User: The target is a DUF3791 domain-containing protein from Prevotella.

Target sequence: MSIQEQDKQFMIECLTKDLVMMLMEDYGYSMEKALSIVYNSHTYEKLENEKTGLYYQSAEYAYDFLNQELNQCVK

Starting antibody Fv: VH: QVQLVQSGAEVKKPGSSVKVSCKASGYDFDKLVLSWVRQAPGQGLEWIGGISLKHNLLNYNAKFQGRVTITVDKSTTTAYMELSSLRSEDTAVYFCARRYLTDSGDLEVVWGQGTTVTVSS VL: DIQMTQSPSSLSASVGDRVTITCKASQSILYQLAWYQQKPGKAPKFLIYAADDLVSGVPDRFSGSGSGTDFTLTISSLQPEDFATYFCQQLGITYWTFGQGTKLEIK

A model of the two together, with the target as the first chain:
Amino acid sequence: MSIQEQDKQFMIECLTKDLVMMLMEDYGYSMEKALSIVYNSHTYEKLENEKTGLYYQSAEYAYDFLNQELNQCVK
Amino acid sequence: QVQLVQSGAEVKKPGSSVKVSCKASGYDFDKLVLSWVRQAPGQGLEWIGGISLKHNLLNYNAKFQGRVTITVDKSTTTAYMELSSLRSEDTAVYFCARRYLTDSGDLEVVWGQGTTVTVSS
Amino acid sequence: DIQMTQSPSSLSASVGDRVTITCKASQSILYQLAWYQQKPGKAPKFLIYAADDLVSGVPDRFSGSGSGTDFTLTISSLQPEDFATYFCQQLGITYWTFGQGTKLEIK
């Protein structure tokens, strides 16, 4: 794994932890359900896609995408 | 203790508007997540719209968009739902409901007592 | 928009029976599913959230299951106080959708 791939993976892991915590705090989900929601979300697909650059953004920015997805909301 | 207290019953004529209030207490109002739901006599529950001050989100059921406005007044910790161009089929009990997390991390949904709105000629 | 469809619309059962009510979403709602009990003239009572998490104070004869589009509420042994109408709900932060309800009547 290249240094660039290690840095990307670390950023995605940090954001994933933050998204899971935010879901648990807002929705009352267990850790297992929150993890499943994040990994099965379109927001996570965008985090993994290098062309989006989403993994460079703040946790709050990524969570706004996730919340829009979960609430069928266009802001 | 989280509590929602709604305004009293209303009798309205077709074509007029109604504004129902929902006074929230017992939890941080800046974290308000509240929806409006109605129930016509003998019918099921129908979501009208919802607001989150915590997330800065406002959504309406498309069926009501254009006729409904949800607002809040932080100084009185009160939410409002205004429905315009009333028709007889708008006759229902209107509820506010607040979702929040308890200190133990459990999700709760607390309902107001309901406000009967009757639309008649 | 998401549509929530319950089955059956009504059923009759006896005290002690095991009852199952199903709820189907028109598209995946992941775990965003709640169940409510409502008696005539009352506001709905919150029973289950996140598909299978029991609300505090709700008897453990109530249980939920499912994820995605297919969800089930089960009452393992009916009590007299359980005769009511039950609603499933897609429960988001600011986007809610209710099923049409299932009326559970005493036989």

Advisor: Every structure and binding effect here is a prediction from scoring modelled interfaces, not a measurement.

User: I number each chain sequentially, with H: for heavy, L: for light and no prefix for the target. What does H:G105S/L:Y31A do in the first round?

Advisor: H:G105 in CDR-H3 grazes G28, while L:Y31 in CDR-L1 lies against K33 and I37. The modelled interface deteriorates, so the start remains the reference, our best design so far. Neither new residue can be placed reliably. Losing the aromatic packing is a plausible cause, but the serine may contribute.

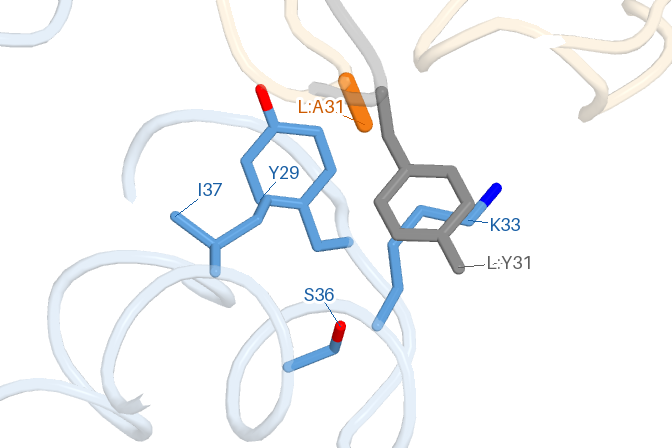
L:Y31A near K33 and I37, with the old side chain gray, the new one orange and target residues blue. Here and below, any dashes link polar atoms that lie close in one sampled model; the text goes by what most predictions agree on, which may be fewer bonds.

User: What about H:L101V?

Advisor: This CDR-H3 leucine rests on E25 and D26. The variant is predicted to bind more tightly and becomes the reference. Valine keeps those contacts and adds Y27 and G28, although H:N59 loses touch with C73. The compact side chain seems to fit better where the target helix ends.

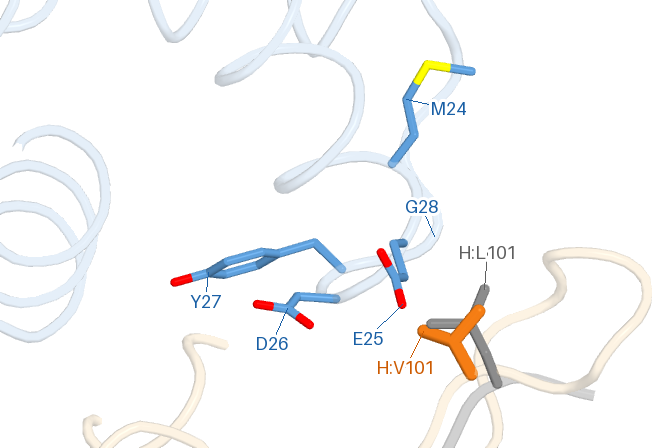
H:L101V beside target residues E25 to G28.

User: How does L:I93V fare?

Advisor: L:I93 in CDR-L3 contacts Y27 and N71, and its backbone hydrogen-bonds to N71. The predicted effect is negative, so isoleucine stays. Valine has the same partners, though with one carbon fewer it may fill the space less well.

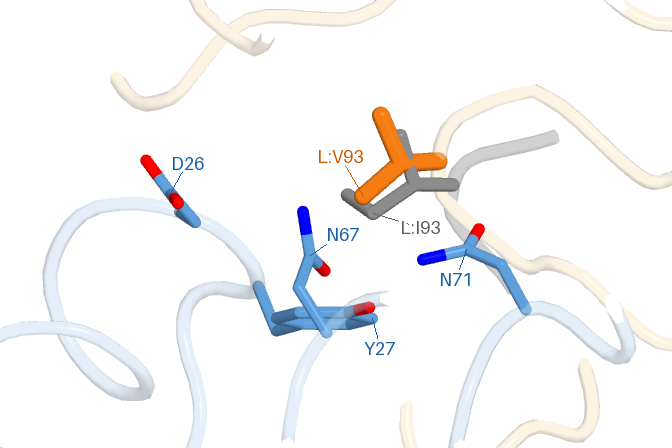
L:I93V with target Y27 and N71.

User: And H:D106K/L:A51V?

Advisor: Neither H:D106 in CDR-H3 nor L:A51 in CDR-L2 touches the target consistently. The pair is superior by the score, and both mutations enter the reference. The new residues make no lasting contact either, so the contacts do not explain the gain, and neither mutation can be credited alone.

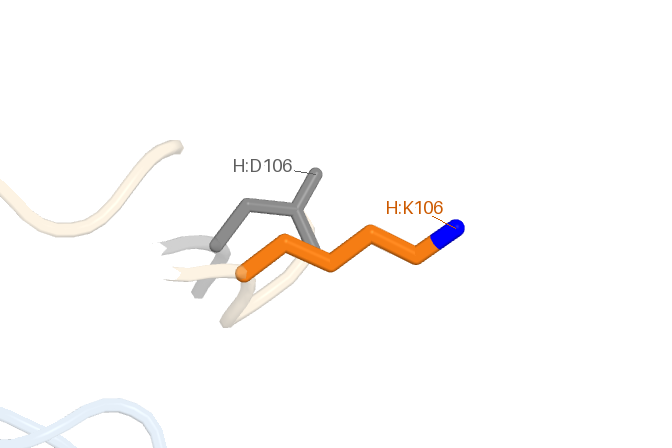
H:D106K, with no target residue near enough to show.

User: What happens with H:L107F/L:Y49M?

Advisor: H:L107 in CDR-H3 brushes Y27, and framework residue L:Y49 skims Y27 and G28. The modelled interface deteriorates sharply, and the pair is dropped. Phenylalanine presses against Y27 and methionine against G28. Contacts with N67 and N71 appear elsewhere, while H:V101 loses G28. Crowding around Y27 and G28 could be responsible, through either mutation.

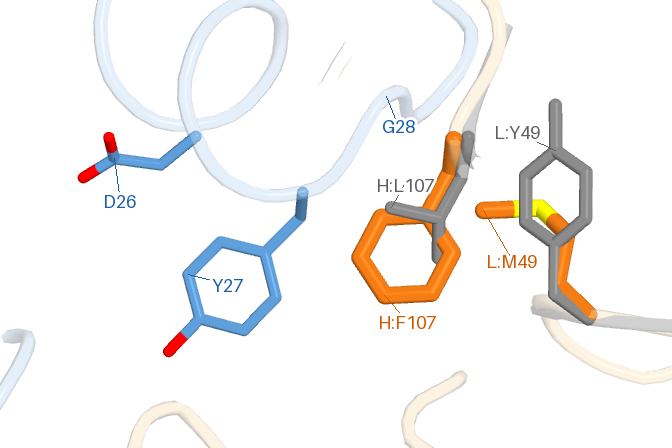
H:L107F/L:Y49M around target D26, Y27 and G28.

User: What does H:V101K do?

Advisor: In the current reference, the valine sits against E25, D26 and G28. This variant is less likely to bind, by the model, so valine stays. Lysine forms a salt bridge with E25 but gives up D26 and G28. The charge pair apparently cannot replace close packing.

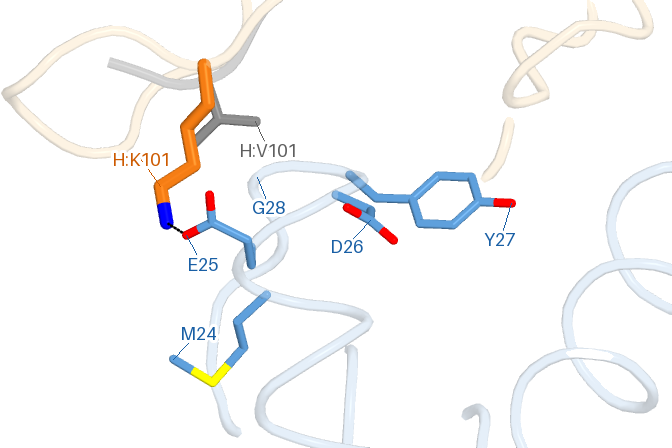
H:V101K beside target E25, D26 and G28.

User: How about L:D53R?

Advisor: L:D53 in CDR-L2 forms a salt bridge with K33. Binding is predicted to be weaker, and the aspartate is retained. Arginine hydrogen-bonds to the G28 backbone, and L:Y49 settles against G28, but the bridge is gone. Putting a positive charge near K33 probably adds to that cost.

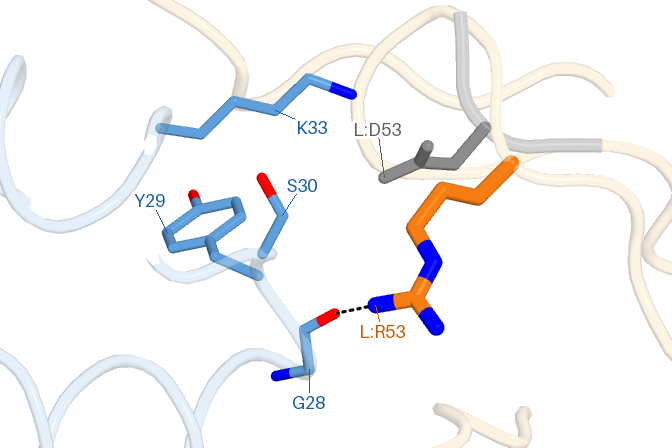
L:D53R near target G28 and K33.

User: What comes of L:L30V?

Advisor: L:L30 in CDR-L1 leans on I37. The predicted effect is about neutral, leaving the reference unchanged. Valine also reaches I37, suggesting that either aliphatic side chain serves this hydrophobic contact.

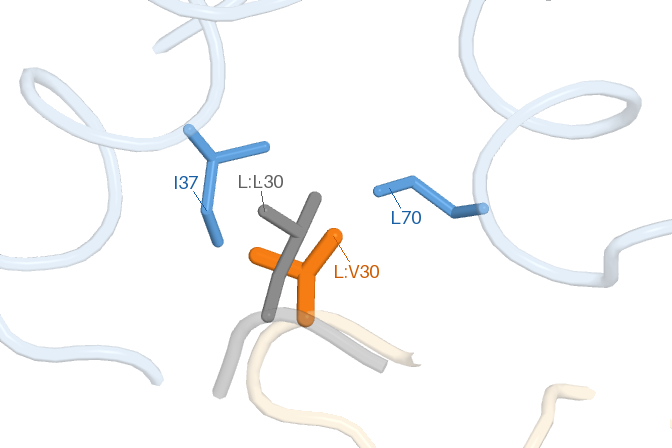
L:L30V with target I37 and L70.

User: And L:I93L?

Advisor: In the reference as now modelled, the isoleucine contacts D26 and Y27. The modelled interface improves, and leucine is carried forward. It lies against Y27, with its backbone hydrogen-bonded to N71. H:N59 gains a hydrogen bond to the N71 backbone, and H:R99 switches from the backbone of D26 to that of Y27. Since the two side chains are isomers, shape is the likely explanation.

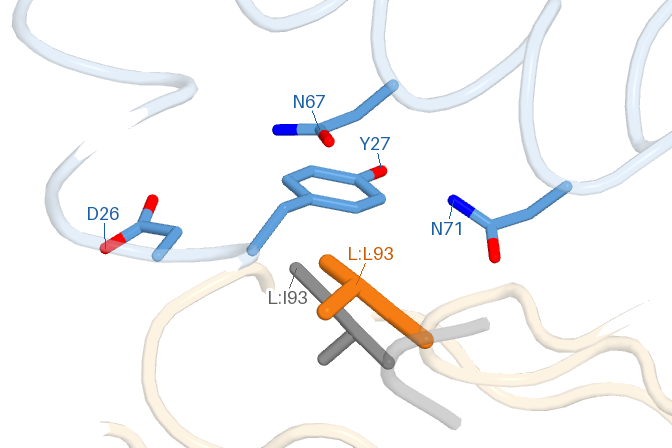
L:I93L among target D26, Y27 and N71.

User: How does the round with H:H55Y/L:V51I go?

Advisor: H:H55 in CDR-H2 touches and hydrogen-bonds to D26, while L:V51 has no regular target partner. The variant is roughly level by the score and is not adopted. Tyrosine preserves the D26 interactions and reaches Y63, isoleucine stays uninvolved, and H:K54 loses a salt bridge with E25. The gain and loss may cancel.

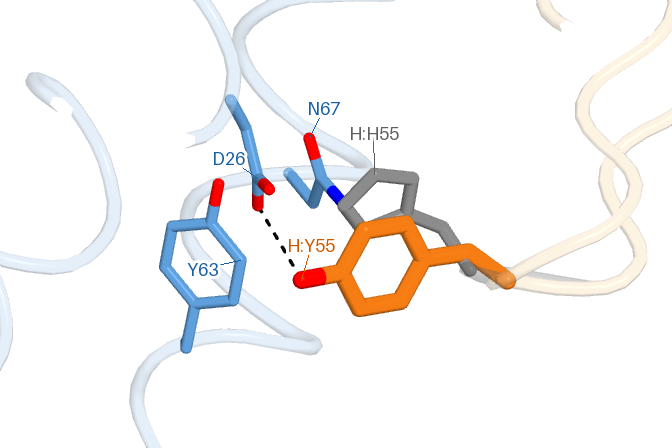
H:H55Y near target D26 and Y63.

User: What about H:V101I/L:L93P?

Advisor: H:V101 now rests on Y27 and G28, and L:L93 has its Y27 contact and backbone bond to N71. The model makes this variant less likely to bind, so the reference stands. Isoleucine meets E25, D26 and Y27, while proline touches Y27, N67, L70 and N71 without the hydrogen bond. Some packing appears elsewhere, but CDR-H2 loses its E25 bridge, its N71 bond and packing against D26. Those losses may outweigh the gains, though the mutations' shares cannot be separated.

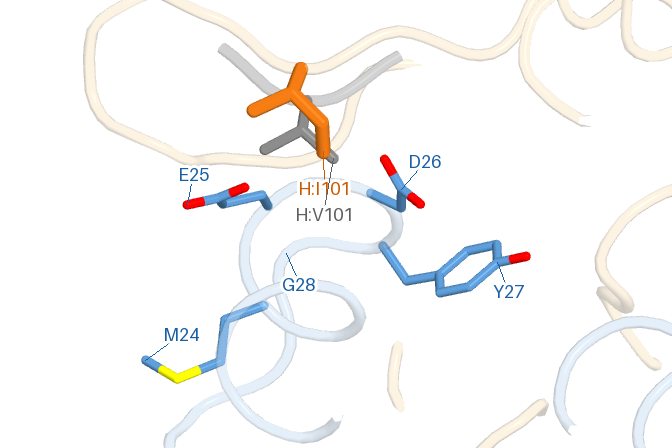
H:V101I alongside target residues E25 to G28.

User: What is the effect of L:Y31E/L:Y49S?

Advisor: L:Y31 covers K33 and I37, and L:Y49 only grazes G28. The predicted effect is negative, so both tyrosines stay. Glutamate keeps the K33 and I37 contacts and hydrogen-bonds to S36, serine makes no stable contact, and H:K54 loses its E25 bridge. A carboxylate may suit hydrophobic I37 less than a ring does, but this round does not isolate that.

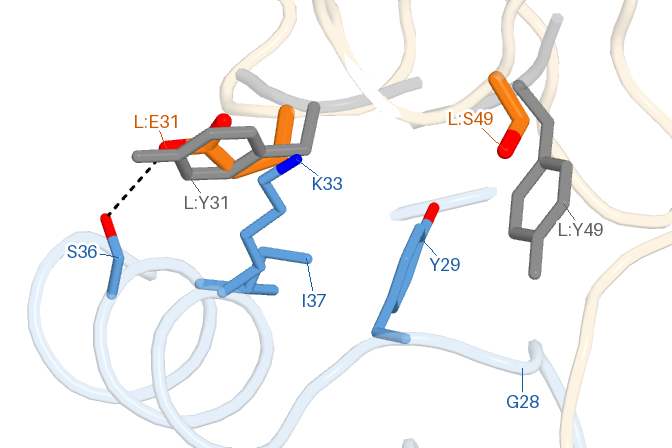
L:Y31E/L:Y49S with target G28, K33, S36 and I37.

User: And L:L93V?

Advisor: The leucine lies against Y27 and bonds through its backbone to N71. Valine is inferior by the score and is not kept. Both interactions persist, but the bridge from H:K54 to E25 and the bond from H:R99 to the Y27 backbone disappear. As in the earlier valine round, the shorter side chain may support this region less well.

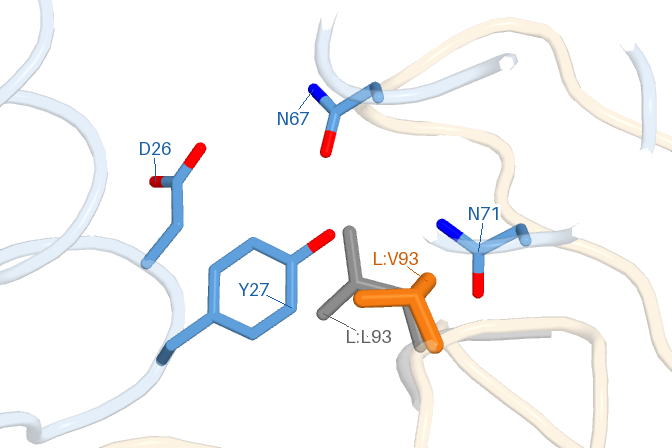
L:L93V beside target Y27 and N71.

User: How does H:L57F do?

Advisor: H:L57 in CDR-H2 makes glancing contact with N67, Q68, N71 and C73. Predicted binding is essentially unchanged, and the reference keeps leucine. Phenylalanine sits more firmly on N67 and Q68, but a hydrophobic ring may gain little from these polar residues.

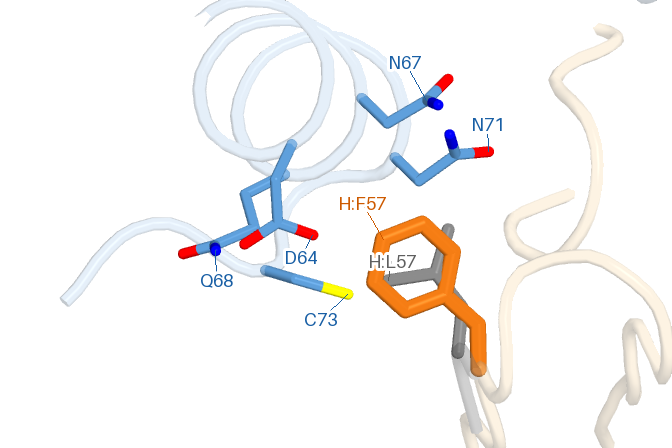
H:L57F near target N67 and Q68.

User: What happens with L:Q32L/L:L93F?

Advisor: L:Q32 in CDR-L1 hydrogen-bonds to the L70 backbone, and L:L93 engages Y27 and N71. The pair is predicted to bind more weakly and is set aside. The new L:L32 contacts Y27, Y29 and L70, but its side chain cannot hydrogen-bond. Phenylalanine keeps Y27 and N71 and adds D26. H:H55 reaches Y63, while H:N59 and H:R99 lose their bonds to the target backbone. Trading hydrogen bonds for bulk probably hurts, and either mutation could be responsible.

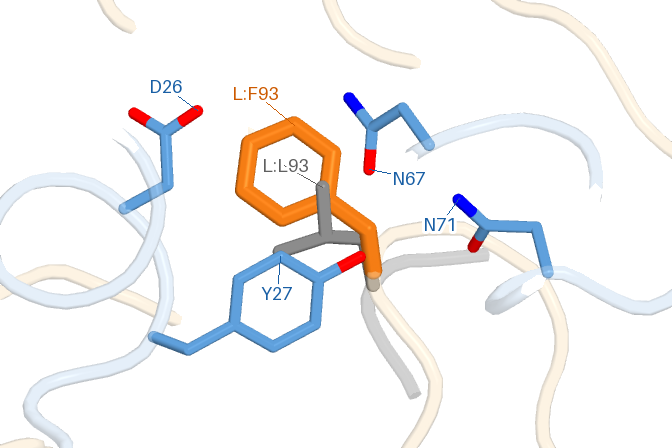
L:L93F among target D26, Y27 and N71.

User: Which design is best overall?

Advisor: The one carrying H:L101V/H:D106K/L:A51V/L:I93L, which is far superior to the start by the score and has a confidently modelled interface.

Its sequence: VH: QVQLVQSGAEVKKPGSSVKVSCKASGYDFDKLVLSWVRQAPGQGLEWIGGISLKHNLLNYNAKFQGRVTITVDKSTTTAYMELSSLRSEDTAVYFCARRYVTDSGKLEVVWGQGTTVTVSS VL: DIQMTQSPSSLSASVGDRVTITCKASQSILYQLAWYQQKPGKAPKFLIYAVDDLVSGVPDRFSGSGSGTDFTLTISSLQPEDFATYFCQQLGLTYWTFGQGTKLEIK

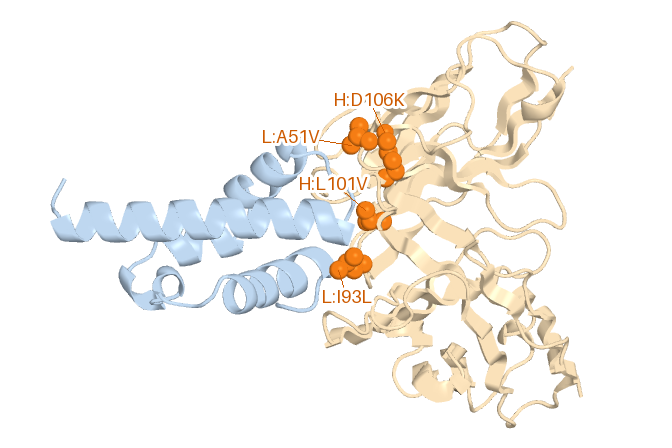
The whole final complex, with the target pale blue, the binder pale orange and side chains that differ from the start as orange spheres.

User: What does this target want from a binder?

Advisor: The predictions favor well-fitted aliphatic side chains around Y27 and G28: valine at H:101, and leucine ahead of isoleucine and then valine at L:93. The preferred design also pairs charges, with H:K54 facing E25 and D26, and L:D52 and L:D53 facing K33. L:Y31 lays a ring over K33 and I37, and either leucine or valine serves at L:30. Hydrogen bonds tie H:H55 to D26, H:R99 to Y27, L:Q32 to L70, and H:N59 and the CDR-L3 backbone to N71. H:K106 and L:V51 are favored together, for no evident structural reason.

The predictions argue against lysine at H:101 and arginine at L:53. Less certainly, because the mutations come in pairs, they disfavor replacing L:Y31, L:Q32 or L:Y49, placing phenylalanine at H:107, and placing proline or phenylalanine at L:93. Overall, they favor packing that preserves the surrounding salt bridges and hydrogen bonds over simply adding contacts.